DUF4325 domain-containing protein: notes on a designed minibinder

The target is a DUF4325 domain-containing protein from Bacteria, and the binder is a designed minibinder.

Target sequence: MVIKITDHVTRCHTNNDGEKIFNLIKPLIDKGNKVELSFNGIDSITSSFVNSAFIELLQYFEFSHIRSRLNFISTNKSINQIIRKRFKFETEDRQKLELREAI

Starting binder sequence: SPYIDFLIRTIREAFARMTGDPRRDRRLYRELERATRRVLARARLASYERSGHEFFLDAIKEGDYRQVRRLGRYIAAQ

Predicted structure:
Amino acid sequence: MVIKITDHVTRCHTNNDGEKIFNLIKPLIDKGNKVELSFNGIDSITSSFVNSAFIELLQYFEFSHIRSRLNFISTNKSINQIIRKRFKFETEDRQKLELREAI
Amino acid sequence: SPYIDFLIRTIREAFARMTGDPRRDRRLYRELERATRRVLARARLASYERSGHEFFLDAIKEGDYRQVRRLGRYIAAQ
């Protein structure tokens, strides 16, 4: 299933923009559907958009489940980098902090 | 690093004093932003530490106050 972001929001700047995308994709991922999210017409996104649209999915799903069901298309290097770095921080870097506290 | 130590203290003080109203808390967010910029400019940071501070700065600048709280806790726990 392909969802075009510009059909639902005019830009990817705010938490509210991200929440709209989250509300579309979360039910589909929950059913096990594969979702292609198109950034066609979007040149840049903010951390706030990524936080509410995508990082919030980690409250409901394992990262492996998200990676297997959610694909980003018509992106650019900047968009890919911010999404990748943000997920890496939540999935890898938070674990490092937890190990330091245990020791 | 004195820059990281100052940021951690700034986070703890700001979180203790925040009212939850962004207009009333504006000075606290400015202090957080300034302290975070100084860390990014002056401190030695591992790759994951730099990313965390960059996302923290983004959250402050963008008014993503939930993430300011979350990321601030991660930084201050170090």

Every structure and every verdict on binding below was computed from predicted models; nothing here was measured in a laboratory.

The first round tested the substitution D58E, in helix 3 of the binder. It scored below the starting design, which therefore stayed the best design so far. D58 had hydrogen-bonded to the target's S47 and sat close against it. E58 kept the hydrogen bond but lost the close contact, and the binder's E54 lost its salt bridge with the target's K85. A new salt bridge from the binder's E49 to the target's R100 did not make up for this. The extra length of glutamate probably suits this spot less well than aspartate does.

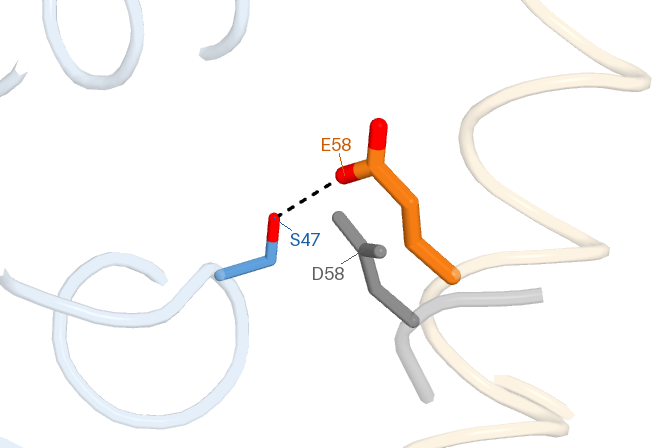
D58E beside the target's S47, with the old side chain in gray, the new one in orange and the target's residues in blue. Throughout, dashed lines are the polar contacts of just the one model drawn; the discussion ignores those that don't recur across predictions.

The next round made two substitutions together, S51R in helix 3 and L71F in helix 4. Predicted affinity was about level with the starting design, so neither change was carried forward. S51 had made almost no contact with the target. R51 reached D93 and formed a salt bridge, but it also lay against K88, another positive charge. At position 71, leucine had touched only the target's F89, while phenylalanine covered both F89 and R86. A gain and a cost may have cancelled out, though the pair alone cannot show which change did what.

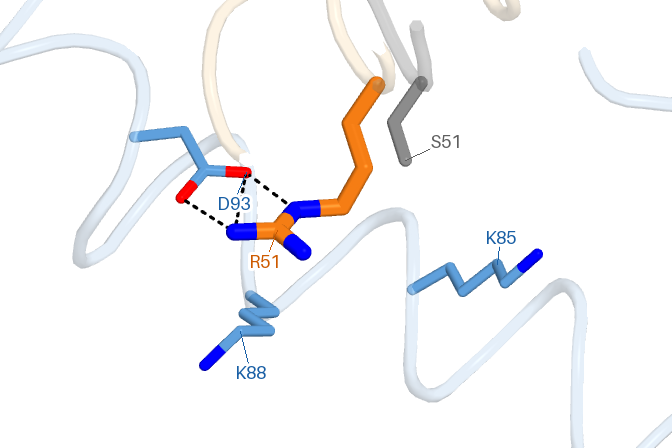
S51R, one of the round's two substitutions, with the target's K85, K88 and D93.

S51R was then made alone on the starting design. Predicted binding was weaker, and the serine was kept. R51 made the same contacts as in the pair: a salt bridge with the target's D93, and a crowded position beside K88. Repulsion between the two positive charges may have outweighed the attraction to D93.

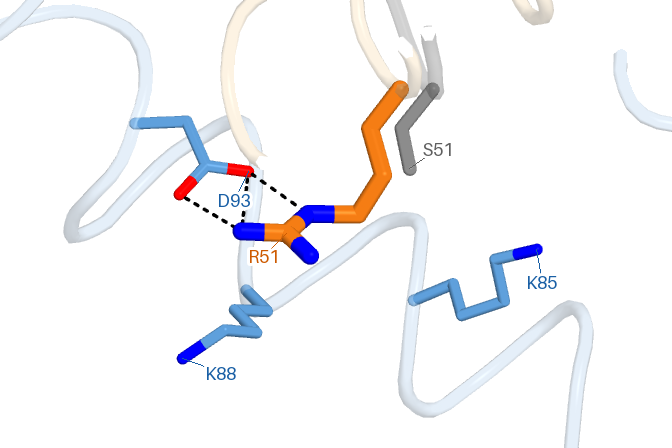
S51R alone, with the target's K85, K88 and D93.

E62D shortened an acidic side chain near the end of helix 3. The variant was predicted to bind more weakly than the starting design, which remained the one to beat. E62 had hydrogen-bonded to the target's S48 through both that residue's side chain and its backbone, and had rested against it. D62 kept only the side-chain hydrogen bond, and the neighboring D58 lost its close contact with the target's S47. Aspartate has the same charge but is one carbon shorter, so reach is the likely problem.

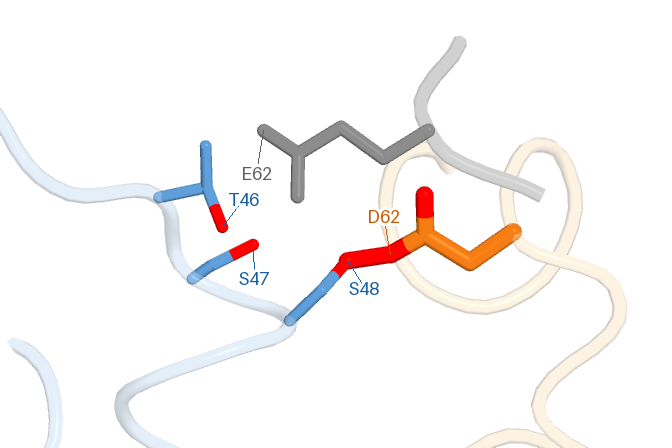
E62D with the target's T46, S47 and S48.

L71F was next tried by itself in helix 4. It scored above the starting design and became the best design so far. F71 kept the leucine's contact with the target's F89 and added one with R86, while E62 gained a hydrogen bond to the backbone of the target's S47. A flat aromatic ring plausibly covers this patch better than leucine does. The result also isolates one half of the earlier pair, and suggests that S51R had been holding it back on that background.

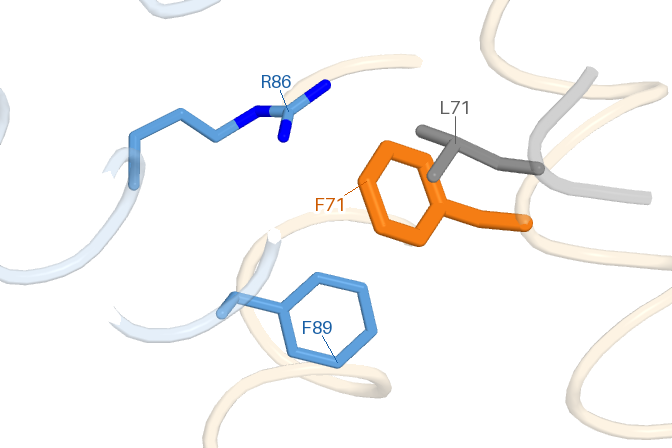
L71F with the target's R86 and F89.

F71W put a still larger aromatic ring at the same position. Predicted affinity fell, and F71 stayed. Tryptophan touched the same two target residues, R86 and F89, so its own contacts do not separate it from phenylalanine. Nearby, the binder's Q67 lost its hydrogen bond to R86, while S51 came into contact with F89. The larger side chain may simply fit less well here.

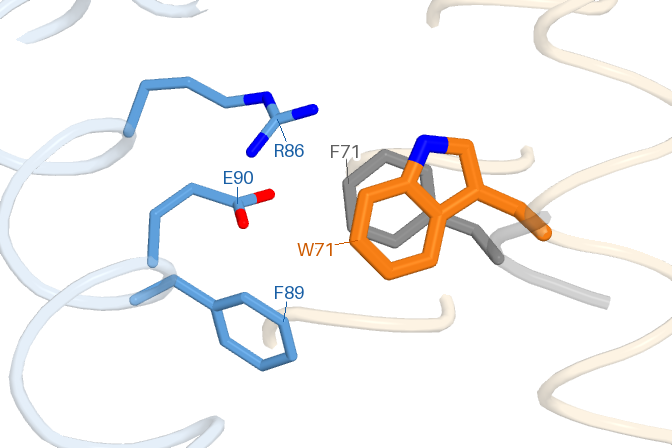
F71W with the target's R86, F89 and E90.

F55Y added a hydroxyl group to an aromatic side chain in the middle of helix 3. This scored below the best design so far, and the phenylalanine was retained. F55 had lain against the target's K85, R86 and F89. Y55 kept R86 and F89 and gained a hydrogen bond to the backbone of K85. Around it, however, F71 lost R86, Y74 lost F89, and Q67 lost its hydrogen bond to R86. The added polarity is a likely cost in this mostly nonpolar contact.

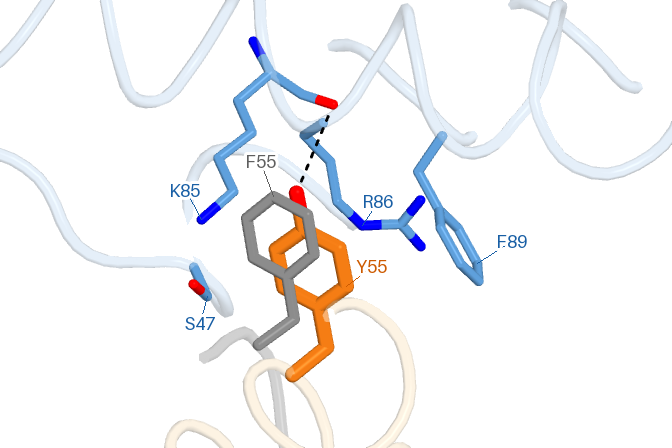
F55Y with the target's S47, K85, R86 and F89.

The following round combined E54T in helix 3 with R73K in helix 4. Predicted binding was weaker, and neither substitution was adopted. E54 had formed a salt bridge with the target's K85, whereas T54 had no lasting contact with the target. Position 73 had none before or after. Loss of the charge pair is the obvious suspect, but the two changes were never tested apart.

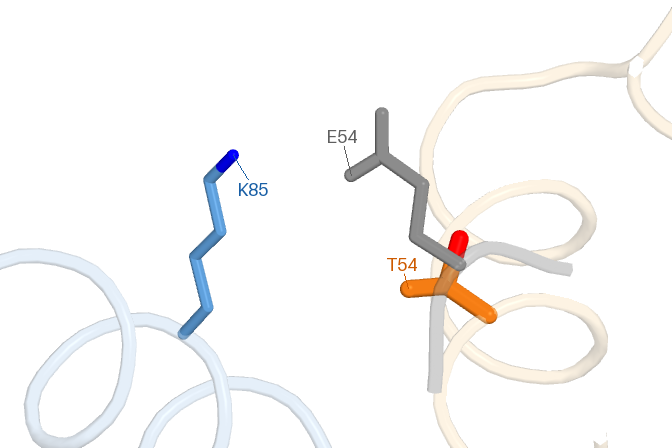
E54T, one of the round's two substitutions, with the target's K85.

Q67Y replaced a polar side chain in helix 4 with a large aromatic one. The variant was predicted to bind far more weakly, and Q67 stayed. Glutamine had touched the target's N51 and hydrogen-bonded to R86. Tyrosine touched both residues and hydrogen-bonded to E90, so locally it looked well connected. Elsewhere, D58 lost its close contact with the target's S47, E62 its hydrogen bond to that residue's backbone, and D64 its hydrogen bond to S48. The bulky ring may have disturbed these neighbors.

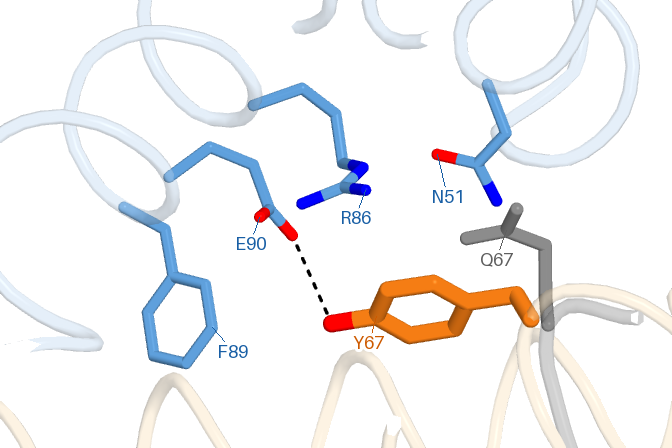
Q67Y with the target's N51, R86, F89 and E90, the old binder laid onto the new pose.

Two substitutions in helix 4, Q67M and R70Y, were then made together. Predicted affinity rose, and the pair was carried forward into a new best design so far. M67 kept the contact with the target's N51 but gave up the hydrogen bond to R86. R70 had paired with E90 while sitting uncomfortably near two other positive charges, R86 and R94. Y70 instead hydrogen-bonded to both E90 and R94. Removing that charge clash probably helped, but without single variants the credit cannot be divided.

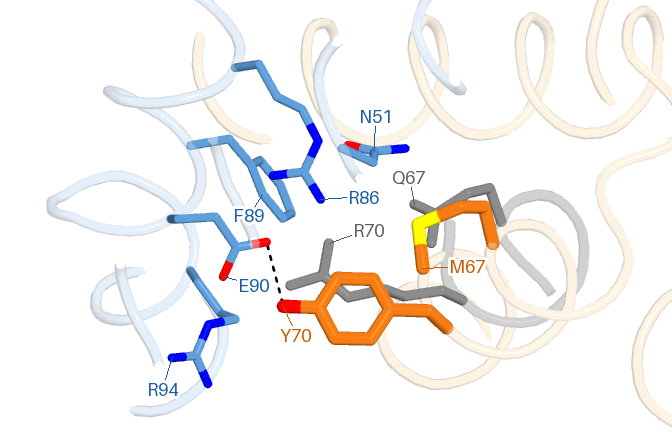
Q67M and R70Y with the target's N51, R86, F89, E90 and R94.

E62N swapped the glutamate in helix 3 for a neutral amide. It scored far below the best design so far, and E62 was kept. On this background E62 rested against the target's T46 and S47 and hydrogen-bonded to S48 and to the backbones of S47 and S48. N62 kept only faint contact with these residues, and D58 lost its contacts with S47 as well. Asparagine is both shorter and uncharged, and either difference could matter.

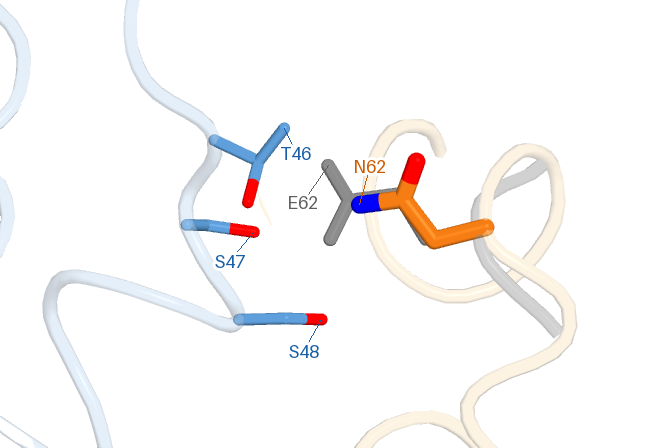
E62N with the target's T46, S47 and S48.

F55L exchanged one nonpolar side chain for another in helix 3. The predictions placed it level with the best design so far, so it was not taken up. L55 touched the same target residues as F55: K85, R86 and F89. Other contacts shifted, with D58 losing S47 and S51 gaining a hydrogen bond to D93, and these changes may have roughly balanced. Staying nonpolar appears to be enough here.

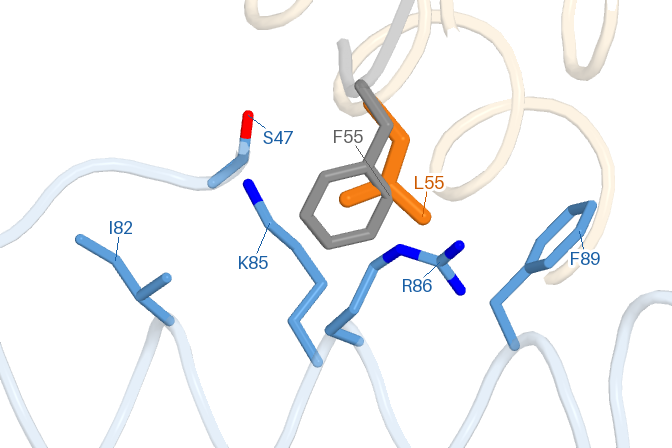
F55L with the target's S47, I82, K85, R86 and F89.

F55Y returned, this time joined with F71L. Predicted affinity was lower, and both phenylalanines stayed. Y55 hydrogen-bonded to the backbones of the target's K85 and R86, while L71 kept F89 but lost R86. E62 also lost its hydrogen bond to the backbone of S47. Added polarity at 55 and reduced coverage at 71 could each have contributed, and this round alone cannot separate them.

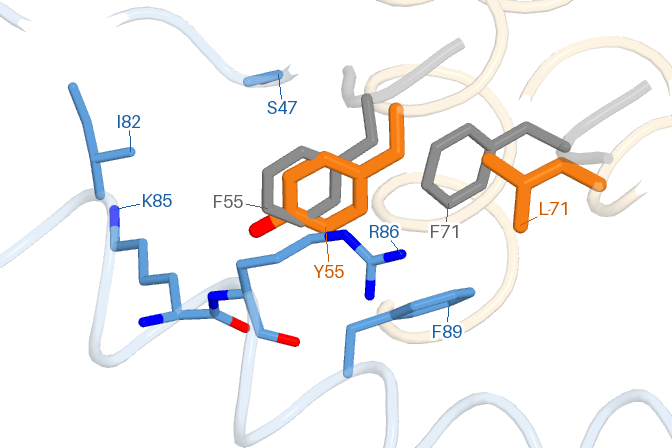
F55Y and F71L with the target's S47, I82, K85, R86 and F89.

E62H placed an imidazole ring where the glutamate had been. Predicted binding was far weaker, and the glutamate held its place. H62 had only slight contact with the target's T46 and none of the hydrogen bonds to S47 and S48. D58 lost its close contact with S47, and Y70 its hydrogen bond to R94. Histidine lacks the negatively charged carboxylate that had made those bonds, which is a likely reason for the drop.

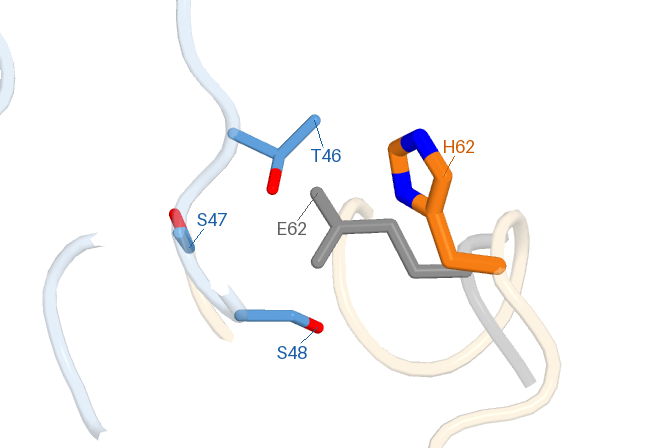
E62H with the target's T46, S47 and S48.

F71Y added a hydroxyl group to the aromatic ring in helix 4. The design was predicted to bind much more weakly, and F71 remained. Y71 still covered the target's R86 and F89, and even gained a hydrogen bond to R86. The contact list therefore does not explain so large a drop. One inference is that burying a polar hydroxyl here costs more than the new bond returns.

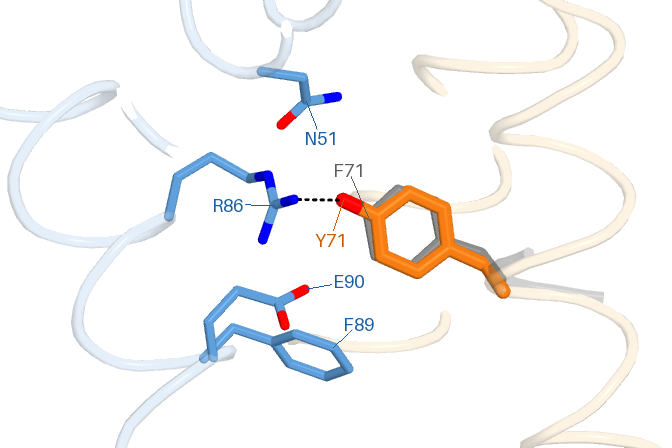
F71Y with the target's N51, R86, F89 and E90.

Q78E changed the last residue of the binder, in a loop. Predicted affinity was essentially unchanged, and Q78 was kept. The glutamine had made only light contact with the target's L97, R100 and E101, and the glutamate made no steady contact at all. With so little at stake in either form, a flat result is unsurprising.

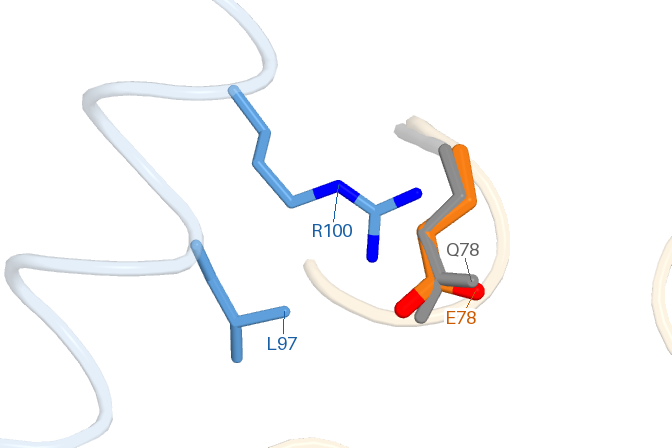
Q78E with the target's L97 and R100.

F55Y was tested alone on the current background. It scored below the best design so far, so F55 stayed. Y55 again hydrogen-bonded to the backbones of the target's K85 and R86 and kept its contacts with R86 and F89, while E62 lost its hydrogen bond to the backbone of S47. As before, new polar bonds did not repay the likely cost of a hydroxyl group at this position.

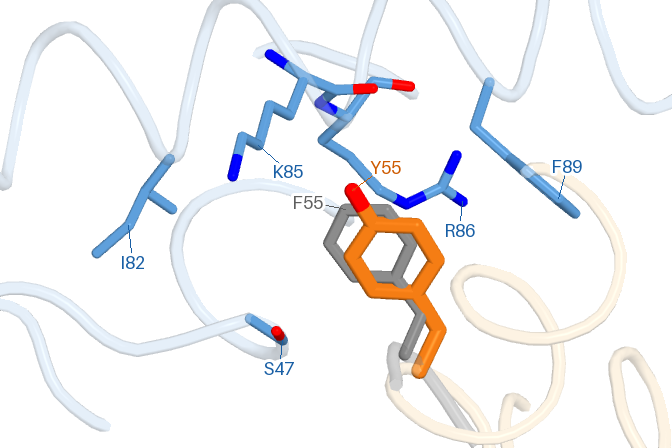
F55Y with the target's S47, I82, K85, R86 and F89.

S51R was also tried again, now alongside F71, M67 and Y70. Predicted binding was stronger, and R51 was carried forward into a new best design so far. The arginine formed its salt bridge with the target's D93 and again sat near K88, but now lay against K85 too. Y70 lost its hydrogen bond to R94. The contacts do not fully explain why this substitution helped here after falling short on the starting design. One possibility is that the binder, having lost the positive charge of R70, better tolerated another.

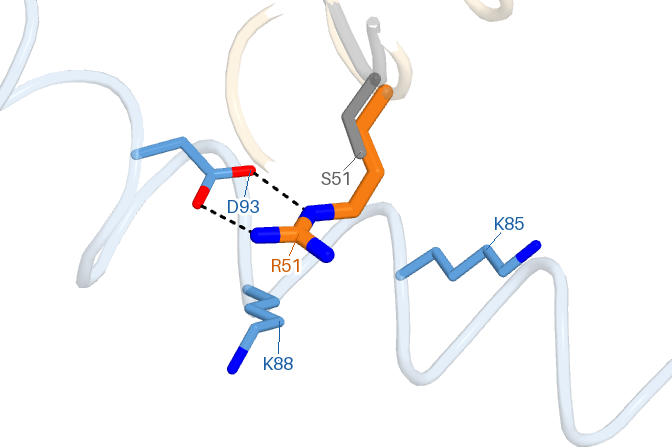
S51R with the target's K85, K88 and D93.

F71Y was repeated on this newer background. It again scored far below the best design so far, and F71 was kept. The contacts matched the earlier attempt: R86 and F89 covered, plus a hydrogen bond to R86. The repeat strengthens the inference that a hydroxyl group is poorly placed here.

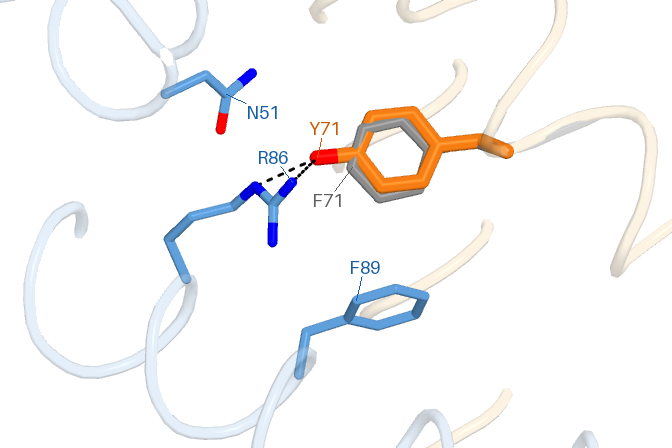
F71Y with the target's N51, R86 and F89.

The overall best is the design carrying S51R, Q67M, R70Y and L71F, which scored far above the starting design.

Final binder sequence: SPYIDFLIRTIREAFARMTGDPRRDRRLYRELERATRRVLARARLASYERRGHEFFLDAIKEGDYRMVRYFGRYIAAQ

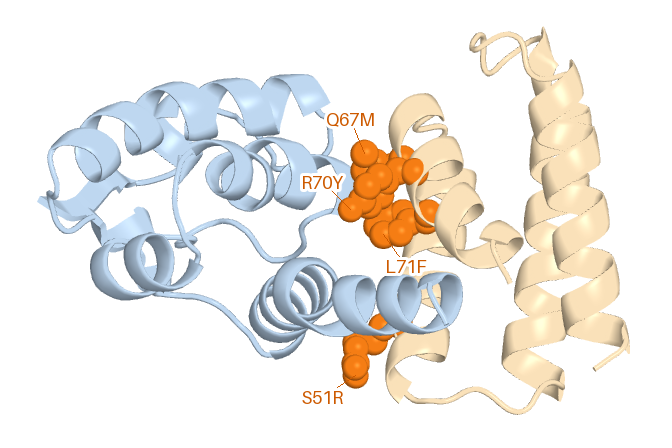
The whole final complex, with the target in pale blue, the binder in pale orange and the side chains that differ from the start as orange spheres.

Taken together, the predictions favor a binder with a nonpolar center and well-placed charged and polar groups around it. Against the target's R86 and F89, position 71 favors phenylalanine: leucine and tryptophan ranked lower, and tyrosine much lower. Position 55, which faces K85 and R86, accepts phenylalanine or leucine but not tyrosine. Near T46, S47 and S48, position 62 wants a glutamate, with both its length and its charge; aspartate fell short, and asparagine and histidine fell much further. D58 is favored over glutamate beside S47. Position 67 does badly with tyrosine, while methionine worked together with Y70, a pairing that also removed a positive charge from near R86 and R94. An arginine at 51 can reach D93, but its value depended on the rest of the design. Y48, E49, D64 and Y74 also contact the target in the final model, though none was varied. The main things to avoid are hydroxyl groups at 55 and 71, a shortened or uncharged side chain at 62, and judging a substitution by its new hydrogen bonds alone.